Mutating an antibody Fv against a phage tail assembly chaperone

The target is a phage tail assembly chaperone from Rhizobium, or possibly one domain of it: MTAKKVILTSLKADLDREKKGDWIPFPDWEGVKFNVSALTLPEYETARGLMFQRLQKTYGDAPVPTEVLNAELGQLYAEHILHGWEGLDEEYSPEHALATLSNPEYRVVVQAVGWCAAKISQIEAKYTAAEGGNSSPPSVTG

The starting Fv, numbered sequentially along each chain, is: VH: QITLKESGPTLVKPTQTLTLTCTFSGFPLNSALDAVSWIRQPPGKALEWLASIEHKDEKFYNPSLKSRLTVTKDTSKNQVVLTMTNMDPVDTATYYCARIFQFTPDYWGQGTLVTVSS VL: DIQMTQSPSSLSTSVGDRVTITCRASQDVIPFLAWYQQKPGKAPKLLIYDAIILQSGVASRFSGSGSGTDFTFTISSLQPEDVATYFCQQGFDDVYTFGQGTKLEIK

Computed backbone of the complex, before any changes:
């Protein structure tokens, strides 16, 4: 018990789920969930890199306004990360998601999608000394 | 105005348990986007994250220290409590509590220096 | 287990100079990068979040850039009050990792 070891298989990512996406509930809004890919998706990382380059050319050393970044991130999420939603009063479509997430007035939806996408790739290390238990699940508790 | 303030003992003997309290204000800790975290800094060394707790009592721990750490909260008092067992002189550090917003510690308390010595 | 490596570890330069500090992550999967300033005896102060966004109330001479595993923090024109230690941080997967810091001094 004095020398705990990390279980190697507990560090294993679910690459198929991260690529294809899965339904992740957003706990602030009961009944709302988003189908999201991981933020580590290679095509998203490439698009994000190109977005940063474009913003740096536009703003140089000047600060990028928060609402501009939120809209740009929202567009990338709609194009690469978000694949569906449930629990909202309007139906998901790729066009509807793009219009909503790229609109600065919906910044809280962009934040919720980003949170869900960050959670899908989450890995919780487990230890050999804790039979039948772990310290705490990473993720939402509603 | 978001504020956080650490309180607790400044001197602890080896093997004792450290208990620190973070009292915060200016945010309600009621969103999945918010958490309160404990982060320490040994003198002259890098910052090291210890633990976080969010509004639904979900807890996250630094894997290298997980067996020694417990974090709890009392939302009615706006307090988060860190317990760290089996203190050793290498645990001498300034202990900070900080708000995390969207995976970023954005507001920090002033910190409290905890010295572990006999 | 993500490692954050900064360079240089220390830097001495003149008022008005452009300062560049780099941070490298051990994995390509870091979506949330921040930069902090810390003065002796003080808590860290957030300067840059999401790699490129200036925190409210922070001077516009500070900026961030980069993506993937390589990130850069820039002070466009060093001021005397910028003497401090600067470090990066990532928060992917609710595990927070800090760079070891860059001590910035004025010649």
């Amino acid at each position: 018990m004095t020398a705990k070891k990390v279980i190697l298989t507990s560090l294993k990512a679910d690459l198929d789920r991260e690529k294809k996406g899965d339904w992740i509930p957003f706990p602030d809004w009961e009944g709302v969930k988003f189908n999201v890919s991981a933020l580590t998706l290679p095509e998203y990382e490439t698009a994000r890199g190109l977005m940063f380059q474009r913003l740096q050319k536009t703003y140089g050393d000047a600060p990028v306004p928060t609402e501009v970044l939120n809209a740009e991130l929202g567009q990338l999420y709609a194009e690469h990360i978000l694949h569906g939603w449930e629990g909202l009063d309007e139906e998901y479509s790729p066009e509807h998601a793009l219009a909503t997430l790229s609109n600065p007035e919906y910044r809280v939806v962009v934040q919720a999608v980003g949170w869900c996408a960050a959670k899908i790739s989450q890995i919780e290390a487990k230890y050999t000394a804790a039979e039948g238990g772990n310290s705490s699940p990473p993720s939402v508790t509603g | 105005q978001i504020t956080l303030k650490e309180s607790g003992p400044t001197l602890v003997k080896p093997t004792q348990t450290l208990t620190l309290t973070c009292t915060f204000s200016g945010f309600p800790l009621n969103s999945a986007l918010d958490a309160v975290s404990w982060i320490r800094q040994p003198p002259g060394k890098a910052l090291e994250w210890l633990a976080s707790i969010e509004h639904k009592d979900e807890k996250f721990y630094n894997p290298s220290l997980k067996s020694r750490l417990t974090v709890t909260k009392d939302t009615s008092k706006n307090q988060v409590v860190l317990t760290m067992t089996n203190m050793d002189p290498v645990d001498t550090a300034t202990y900070y509590c900080a708000r995390i917003f969207q995976f970023t510690p954005d507001y920090w308390g002033q910190g409290t220096l905890v010295t572990v010595s006999s | 287990d993500i490692q954050m490596t900064q360079s240089p570890s220390s830097l001495s330069t003149s008022v008005g100079d452009r300062v560049t500090i780099t941070c490298r992550a051990s994995q390509d999967v870091i979506p949330f990068l921040a930069w902090y300033q810390q003065k002796p005896g003080k808590a860290p102060k957030l300067l840059i979040y999401d790699a490129i966004i200036l925190q409210s109330g922070v001077a516009s001479r500070f900026s961030g850039s980069g993506s993937g595993t390589d990130f850069t923090f820039t002070i466009s024109s060093l001021q005397p009050e910028d003497v401090a230690t600067y470090f990066c941080q990532q928060g992917f997967d609710d595990v927070y990792t800090f760079g070891q810091g860059t001590k910035l001094e004025i010649k």

Every structure and binding outcome here is a prediction, with no laboratory measurement behind it.

What does heavy-chain Phe60Leu do in CDR-H2, where the phenylalanine only grazes target Lys119 and Gln122? Predicted affinity stays about the same, and the starting design remains the running best. Leucine still brushes target Gln122, and contacts gained elsewhere, including heavy-chain Lys56 against target Pro27, bring no clear benefit. The ring seems to contribute little at this edge of the interface.

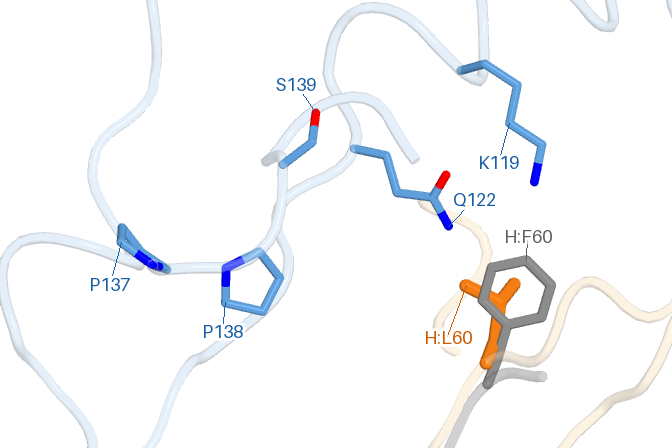
Heavy-chain Phe60Leu near target Lys119 and Gln122, with the old side chain gray, the new one orange and target residues blue. The close-ups each come from a single predicted structure, whose polar contacts are dashed; the text follows the consensus of the predictions, so the two can differ.

What happens with heavy-chain Ser31His/light-chain Phe92Leu, which replaces a serine hydrogen-bonded to target Asp28 and a ring resting on target Thr40? Predicted affinity falls far below that of the running best, and the pair is dropped. The variant cannot be placed reliably on the target, so its contacts offer no explanation. Histidine may fit poorly in the serine's place, or leucine may cover too little surface, but this step cannot separate the two.

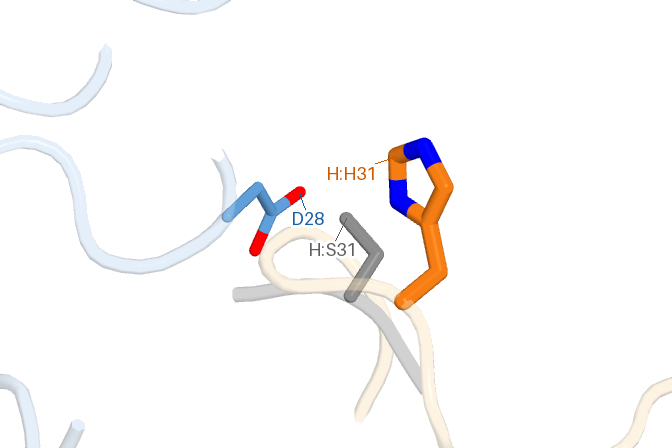
Heavy-chain Ser31His beside target Asp28, with the variant laid onto the earlier design's pose.

How does heavy-chain Phe60Gln fare, with a polar amide replacing the ring that skims target Lys119 and Gln122? There is little change in predicted affinity, so Phe60 stays. Like leucine, glutamine keeps only a faint contact with target Gln122. Aromatic, aliphatic and polar side chains all serve about equally, which suggests that little depends on this position.

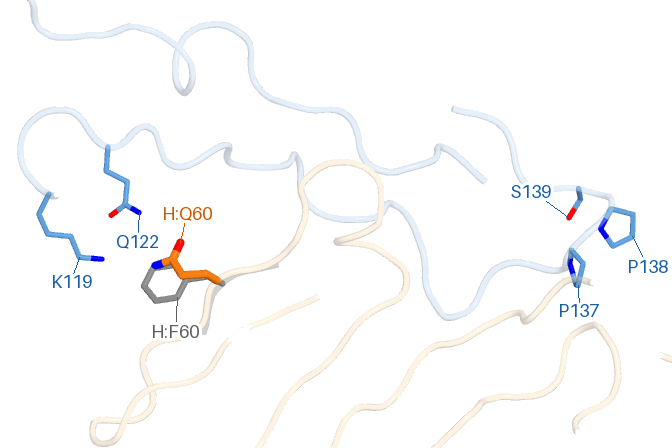
Heavy-chain Phe60Gln with target Lys119, Gln122 and Pro137 to Ser139.

What follows from light-chain Asp93Ser, at a CDR-L3 aspartate that lies against target Gln122? Predicted affinity is lower, and the mutation is discarded. The pose shifts, leaving serine with only glancing contacts to target Val140 and Thr141. Next door, light-chain Asp94 loses its salt bridge to target Lys119 and its hydrogen bond to target Gln122. Serine may be too short to hold this part of the loop in place.

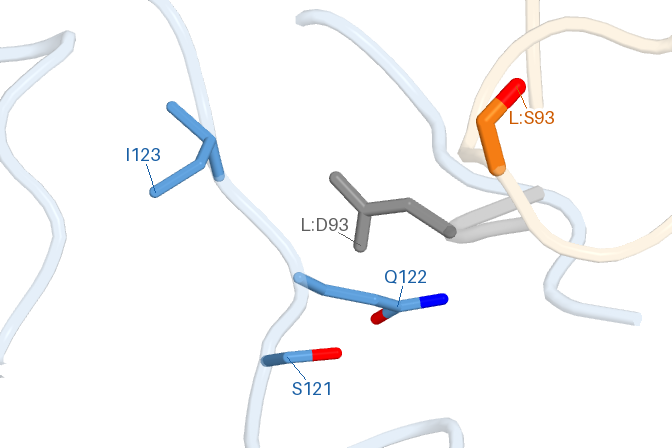
Light-chain Asp93Ser with target Ser121, Gln122 and Ile123.

What does light-chain Phe92Trp do by enlarging the ring that rests on target Thr40? Predicted affinity holds roughly level, and the starting design is still the running best. In a shifted pose, tryptophan merely skims target Ala118, Ser121 and Gln122. The larger ring is tolerated, but it apparently finds no snug site for its extra surface.

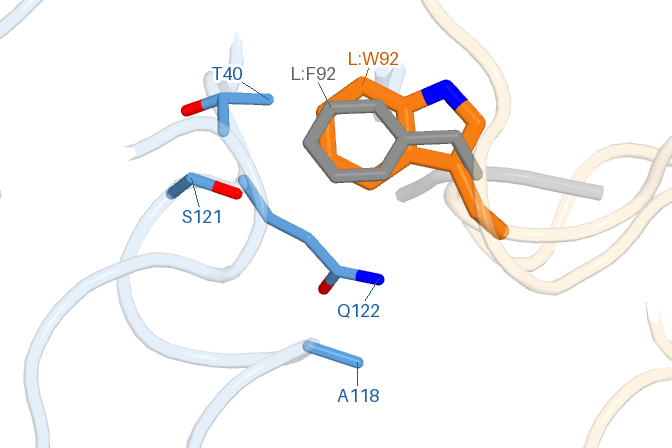
Light-chain Phe92Trp with target Thr40, Ala118, Ser121 and Gln122.

How does the design respond to heavy-chain Gln102Met, at a CDR-H3 glutamine lying against target Gln111? Predicted affinity rises, and this variant becomes the running best. Methionine keeps the contact with target Gln111 and also reaches Trp115, one turn along the same helix. As the pose adjusts, light-chain Ile30 meets target Thr40, light-chain Asp50 gains a backbone hydrogen bond to target Arg48, and light-chain Leu54 leaves target Pro63. A flexible, nonpolar side chain probably suits the tryptophan ring better than an amide, which is costly to take out of water.

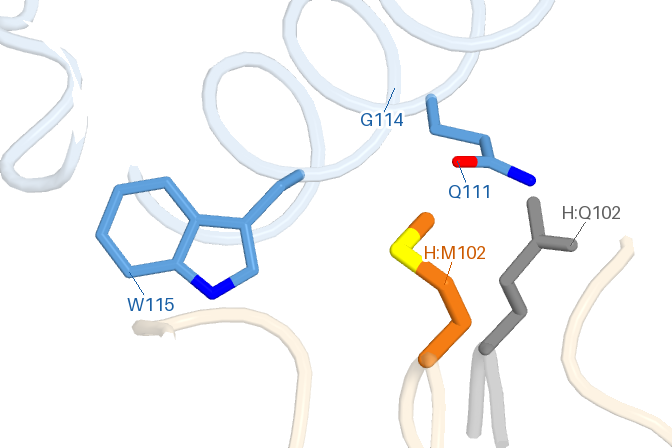
Heavy-chain Gln102Met with target Gln111, Gly114 and Trp115.

What comes of heavy-chain Phe103Val/light-chain Asp28Ser? In the running best, the phenylalanine lies against target Trp115, Ala118 and Lys119, while the aspartate touches target Thr40 and sits near the like charge of target Glu45. Predicted affinity falls sharply, and neither mutation is kept. Neither new side chain holds a lasting contact with the target, and light-chain Ile30 loses target Thr40. Removing a large ring from the helix surface is a plausible cause, though the loss of the aspartate may matter too.

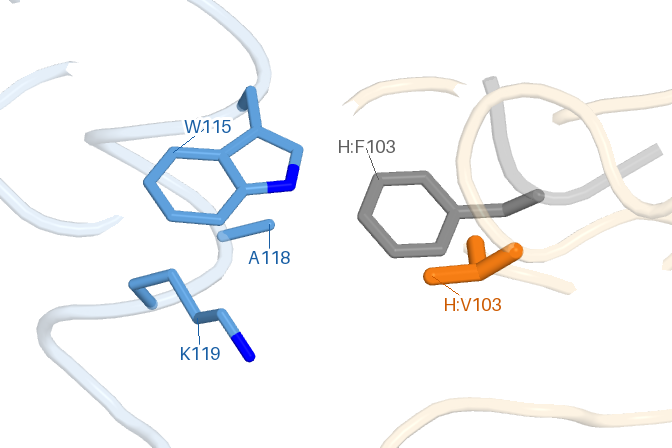
Heavy-chain Phe103Val with target Trp115, Ala118 and Lys119.

What is the effect of light-chain Ile30Asn/Ile52Met, where the first isoleucine touches target Leu39, Thr40 and Glu45 and the second touches target Phe52? Predicted affinity is higher, so both mutations join the running best. Asparagine hydrogen-bonds to the backbone of target Leu39 and stays against Glu45, while methionine keeps the contact with Phe52. Light-chain Ile53 now also meets target Phe52, and the backbone of light-chain Gly68 bonds to target Glu45. The amide may anchor CDR-L1 more precisely, and methionine may let CDR-L2 settle around the ring, but neither can be credited alone.

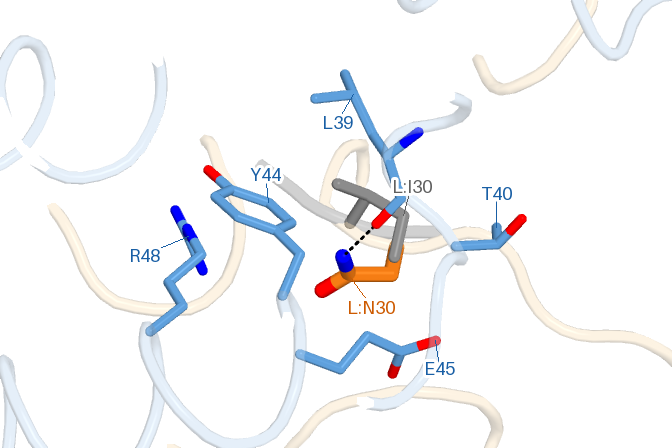
Light-chain Ile30Asn with target Leu39, Thr40, Glu45 and Arg48.

What happens when light-chain Asp28Asn/Asp93Asn removes two negative charges, the first against target Thr40 and near Glu45, the second just grazing target Gln122? Predicted affinity hardly moves, and both aspartates are retained. Light-chain Asn28 keeps target Thr40 and hydrogen-bonds to Glu45, while light-chain Asn93 lies against target Gln122 and bonds to the backbone of Ile123. Light-chain Phe92, however, loses target Thr40, so gains and losses may cancel. Unlike serine, asparagine preserves the shape of aspartate, which may be what light-chain position 93 needs.

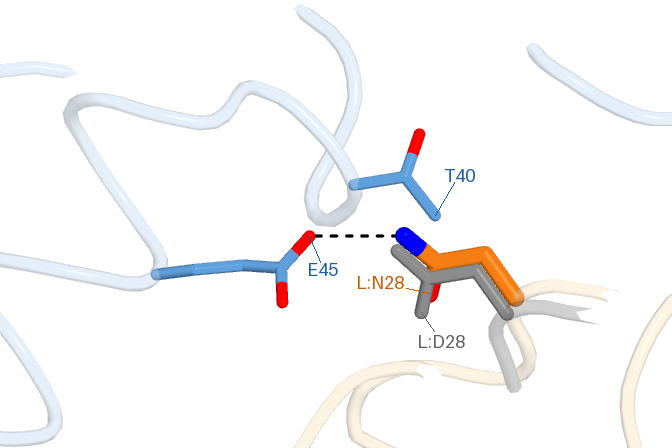
Light-chain Asp28Asn with target Thr40 and Glu45.

What does light-chain Pro31His do at a CDR-L1 proline that rests on target Leu39? Predicted affinity rises, and the histidine is carried forward in the running best. The pose shifts, with the new ring lying against target Phe52 and Leu73. Target Arg48 gains a salt bridge from light-chain Asp28 and a hydrogen bond from light-chain Asn30, and light-chain Arg18 pairs with target Asp61. In exchange, heavy-chain Phe103 loses target Trp115 and Lys119, and light-chain Asp28 leaves target Thr40. Histidine seems to reach a hydrophobic patch that proline cannot, and releasing proline's backbone constraint may help the loop rearrange.

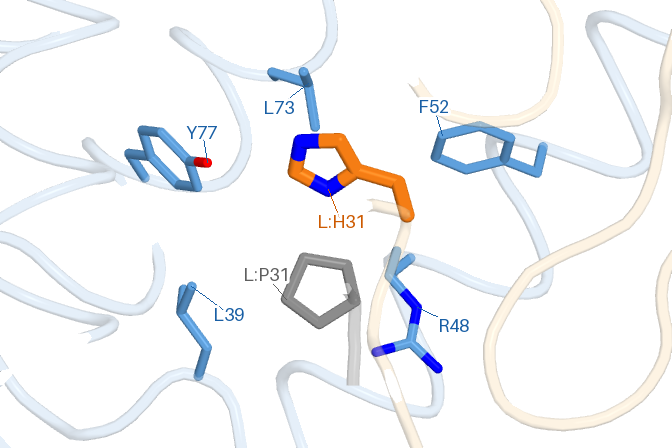
Light-chain Pro31His with target Leu39, Arg48, Phe52 and Leu73.

How does light-chain Asp28Asn fare alone, now that the aspartate lies against the like-charged target Glu45 and forms a salt bridge with target Arg48? Predicted affinity is much lower, and the aspartate stays. Asparagine hydrogen-bonds to target Glu45, but the salt bridge is gone. Light-chain His31 loses target Phe52 and Leu73, and light-chain Met52 loses target Leu55. Regained contacts, heavy-chain Phe103 with target Trp115 and light-chain Phe32 with target Ala118, do not compensate. The same mutation is tolerated in the earlier pair, where there is no bridge to lose, so the charge probably matters because it supports the newer pose.

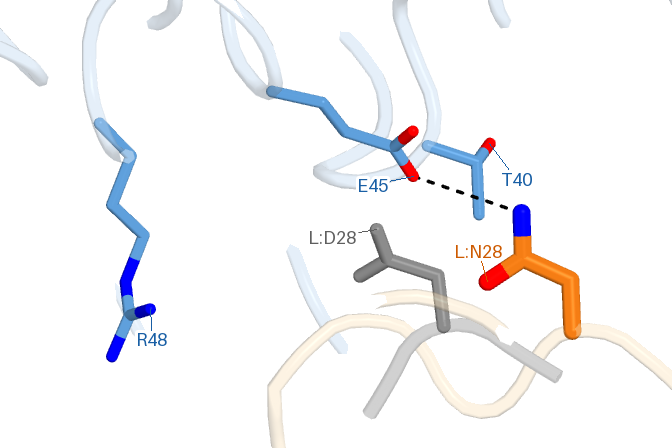
Light-chain Asp28Asn with target Thr40, Glu45 and Arg48.

What does heavy-chain Glu58Gln change, at a CDR-H2 glutamate with no persistent target contact? Predicted affinity is much the same, and the running best stands. Glutamine hydrogen-bonds to the side chain and backbone of target Ser139 and touches Val140, while heavy-chain Glu54 gains a salt bridge to target Lys119. The glutamine's partners lie in the target's C-terminal tail, which may be too mobile for such contacts to add much.

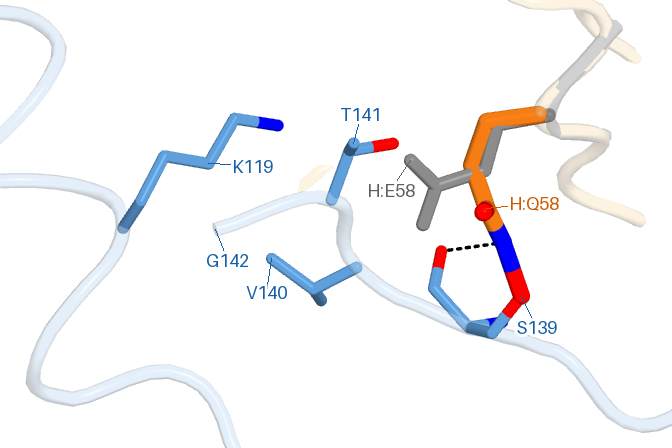
Heavy-chain Glu58Gln with target Lys119, Ser139 and Val140.

What results from heavy-chain Glu58Tyr/Phe101Asn, which replaces that same free glutamate and a CDR-H3 ring touching target Gln111? Predicted affinity shows no clear change, and the pair is not kept. Tyrosine rests on target Pro138, heavy-chain Tyr61 gains a backbone hydrogen bond to target Asn134, and the new asparagine finds no stable partner. Either these contacts all count for little, or the gains on the tail offset the lost ring.

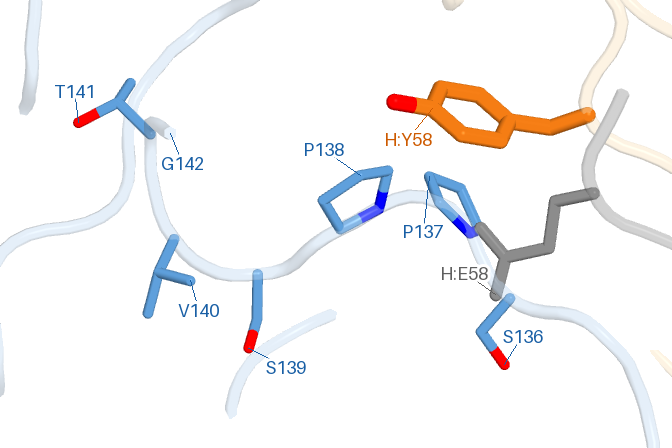
Heavy-chain Glu58Tyr with target Ser136 to Gly142.

How does heavy-chain Glu58Met fare, putting a nonpolar side chain in place of the unengaged glutamate? Predicted affinity is essentially unchanged, and the glutamate stays. Methionine makes no lasting contact either. None of the replacements tried here makes a clear difference, which suggests that the position is peripheral.

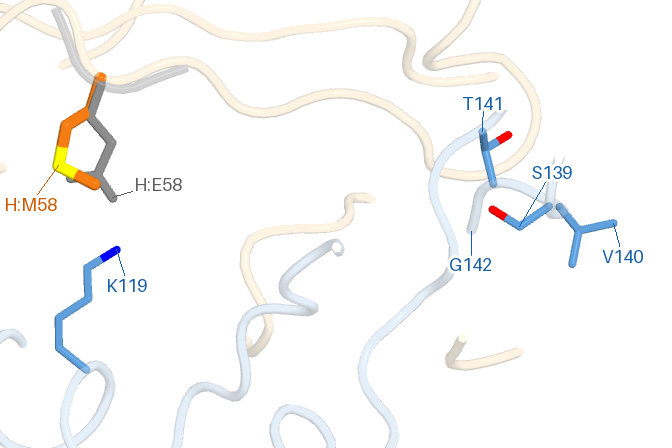
Heavy-chain Glu58Met with target Lys119 and Ser139 to Gly142.

The best design overall carries heavy-chain Gln102Met and light-chain Ile30Asn/Pro31His/Ile52Met. Its predicted affinity is far higher than that of the starting design, and its interface is modelled with confidence. Its sequence is: VH: QITLKESGPTLVKPTQTLTLTCTFSGFPLNSALDAVSWIRQPPGKALEWLASIEHKDEKFYNPSLKSRLTVTKDTSKNQVVLTMTNMDPVDTATYYCARIFMFTPDYWGQGTLVTVSS VL: DIQMTQSPSSLSTSVGDRVTITCRASQDVNHFLAWYQQKPGKAPKLLIYDAMILQSGVASRFSGSGSGTDFTFTISSLQPEDVATYFCQQGFDDVYTFGQGTKLEIK

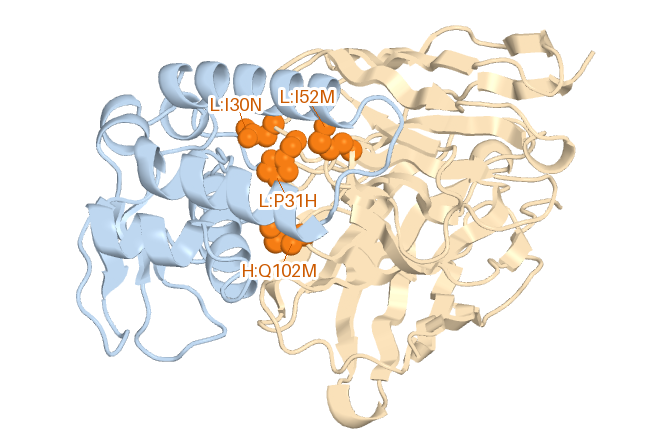
The whole final complex, with the target pale blue, the binder pale orange and the side chains that differ from the start as orange spheres.

The predictions favor a binder that covers two surfaces of this target. On the helix bearing target Gln111, Trp115 and Ala118, they favor sizeable nonpolar side chains: methionine at heavy-chain 102 and probably phenylalanine at heavy-chain 103. Beside these, heavy-chain Ser31, Ala32 and Leu33 contact the target loop from Phe26 to Asp28.

On the surface around target Leu39, Arg48 and Phe52, they favor a negative charge at light-chain 28 to pair with the arginine, and histidine at light-chain 31 against target Phe52 and Leu73. A hydrogen-bonding asparagine at light-chain 30 and a flexible methionine at light-chain 52 are favored as a pair. Between the two surfaces, either aromatic ring tried at light-chain 92 serves, and light-chain 93 appears to need a side chain shaped like aspartate.

The predictions argue against neutralizing light-chain Asp28 once it pairs with target Arg48, and against shortening light-chain Asp93 to serine. They also disfavor both double mutations that remove the ring at heavy-chain 103 or light-chain 92, although the partner mutations may share the blame. The substitutions tried at heavy-chain 58 and 60 offer little predicted gain, even when they add contacts with the target's tail.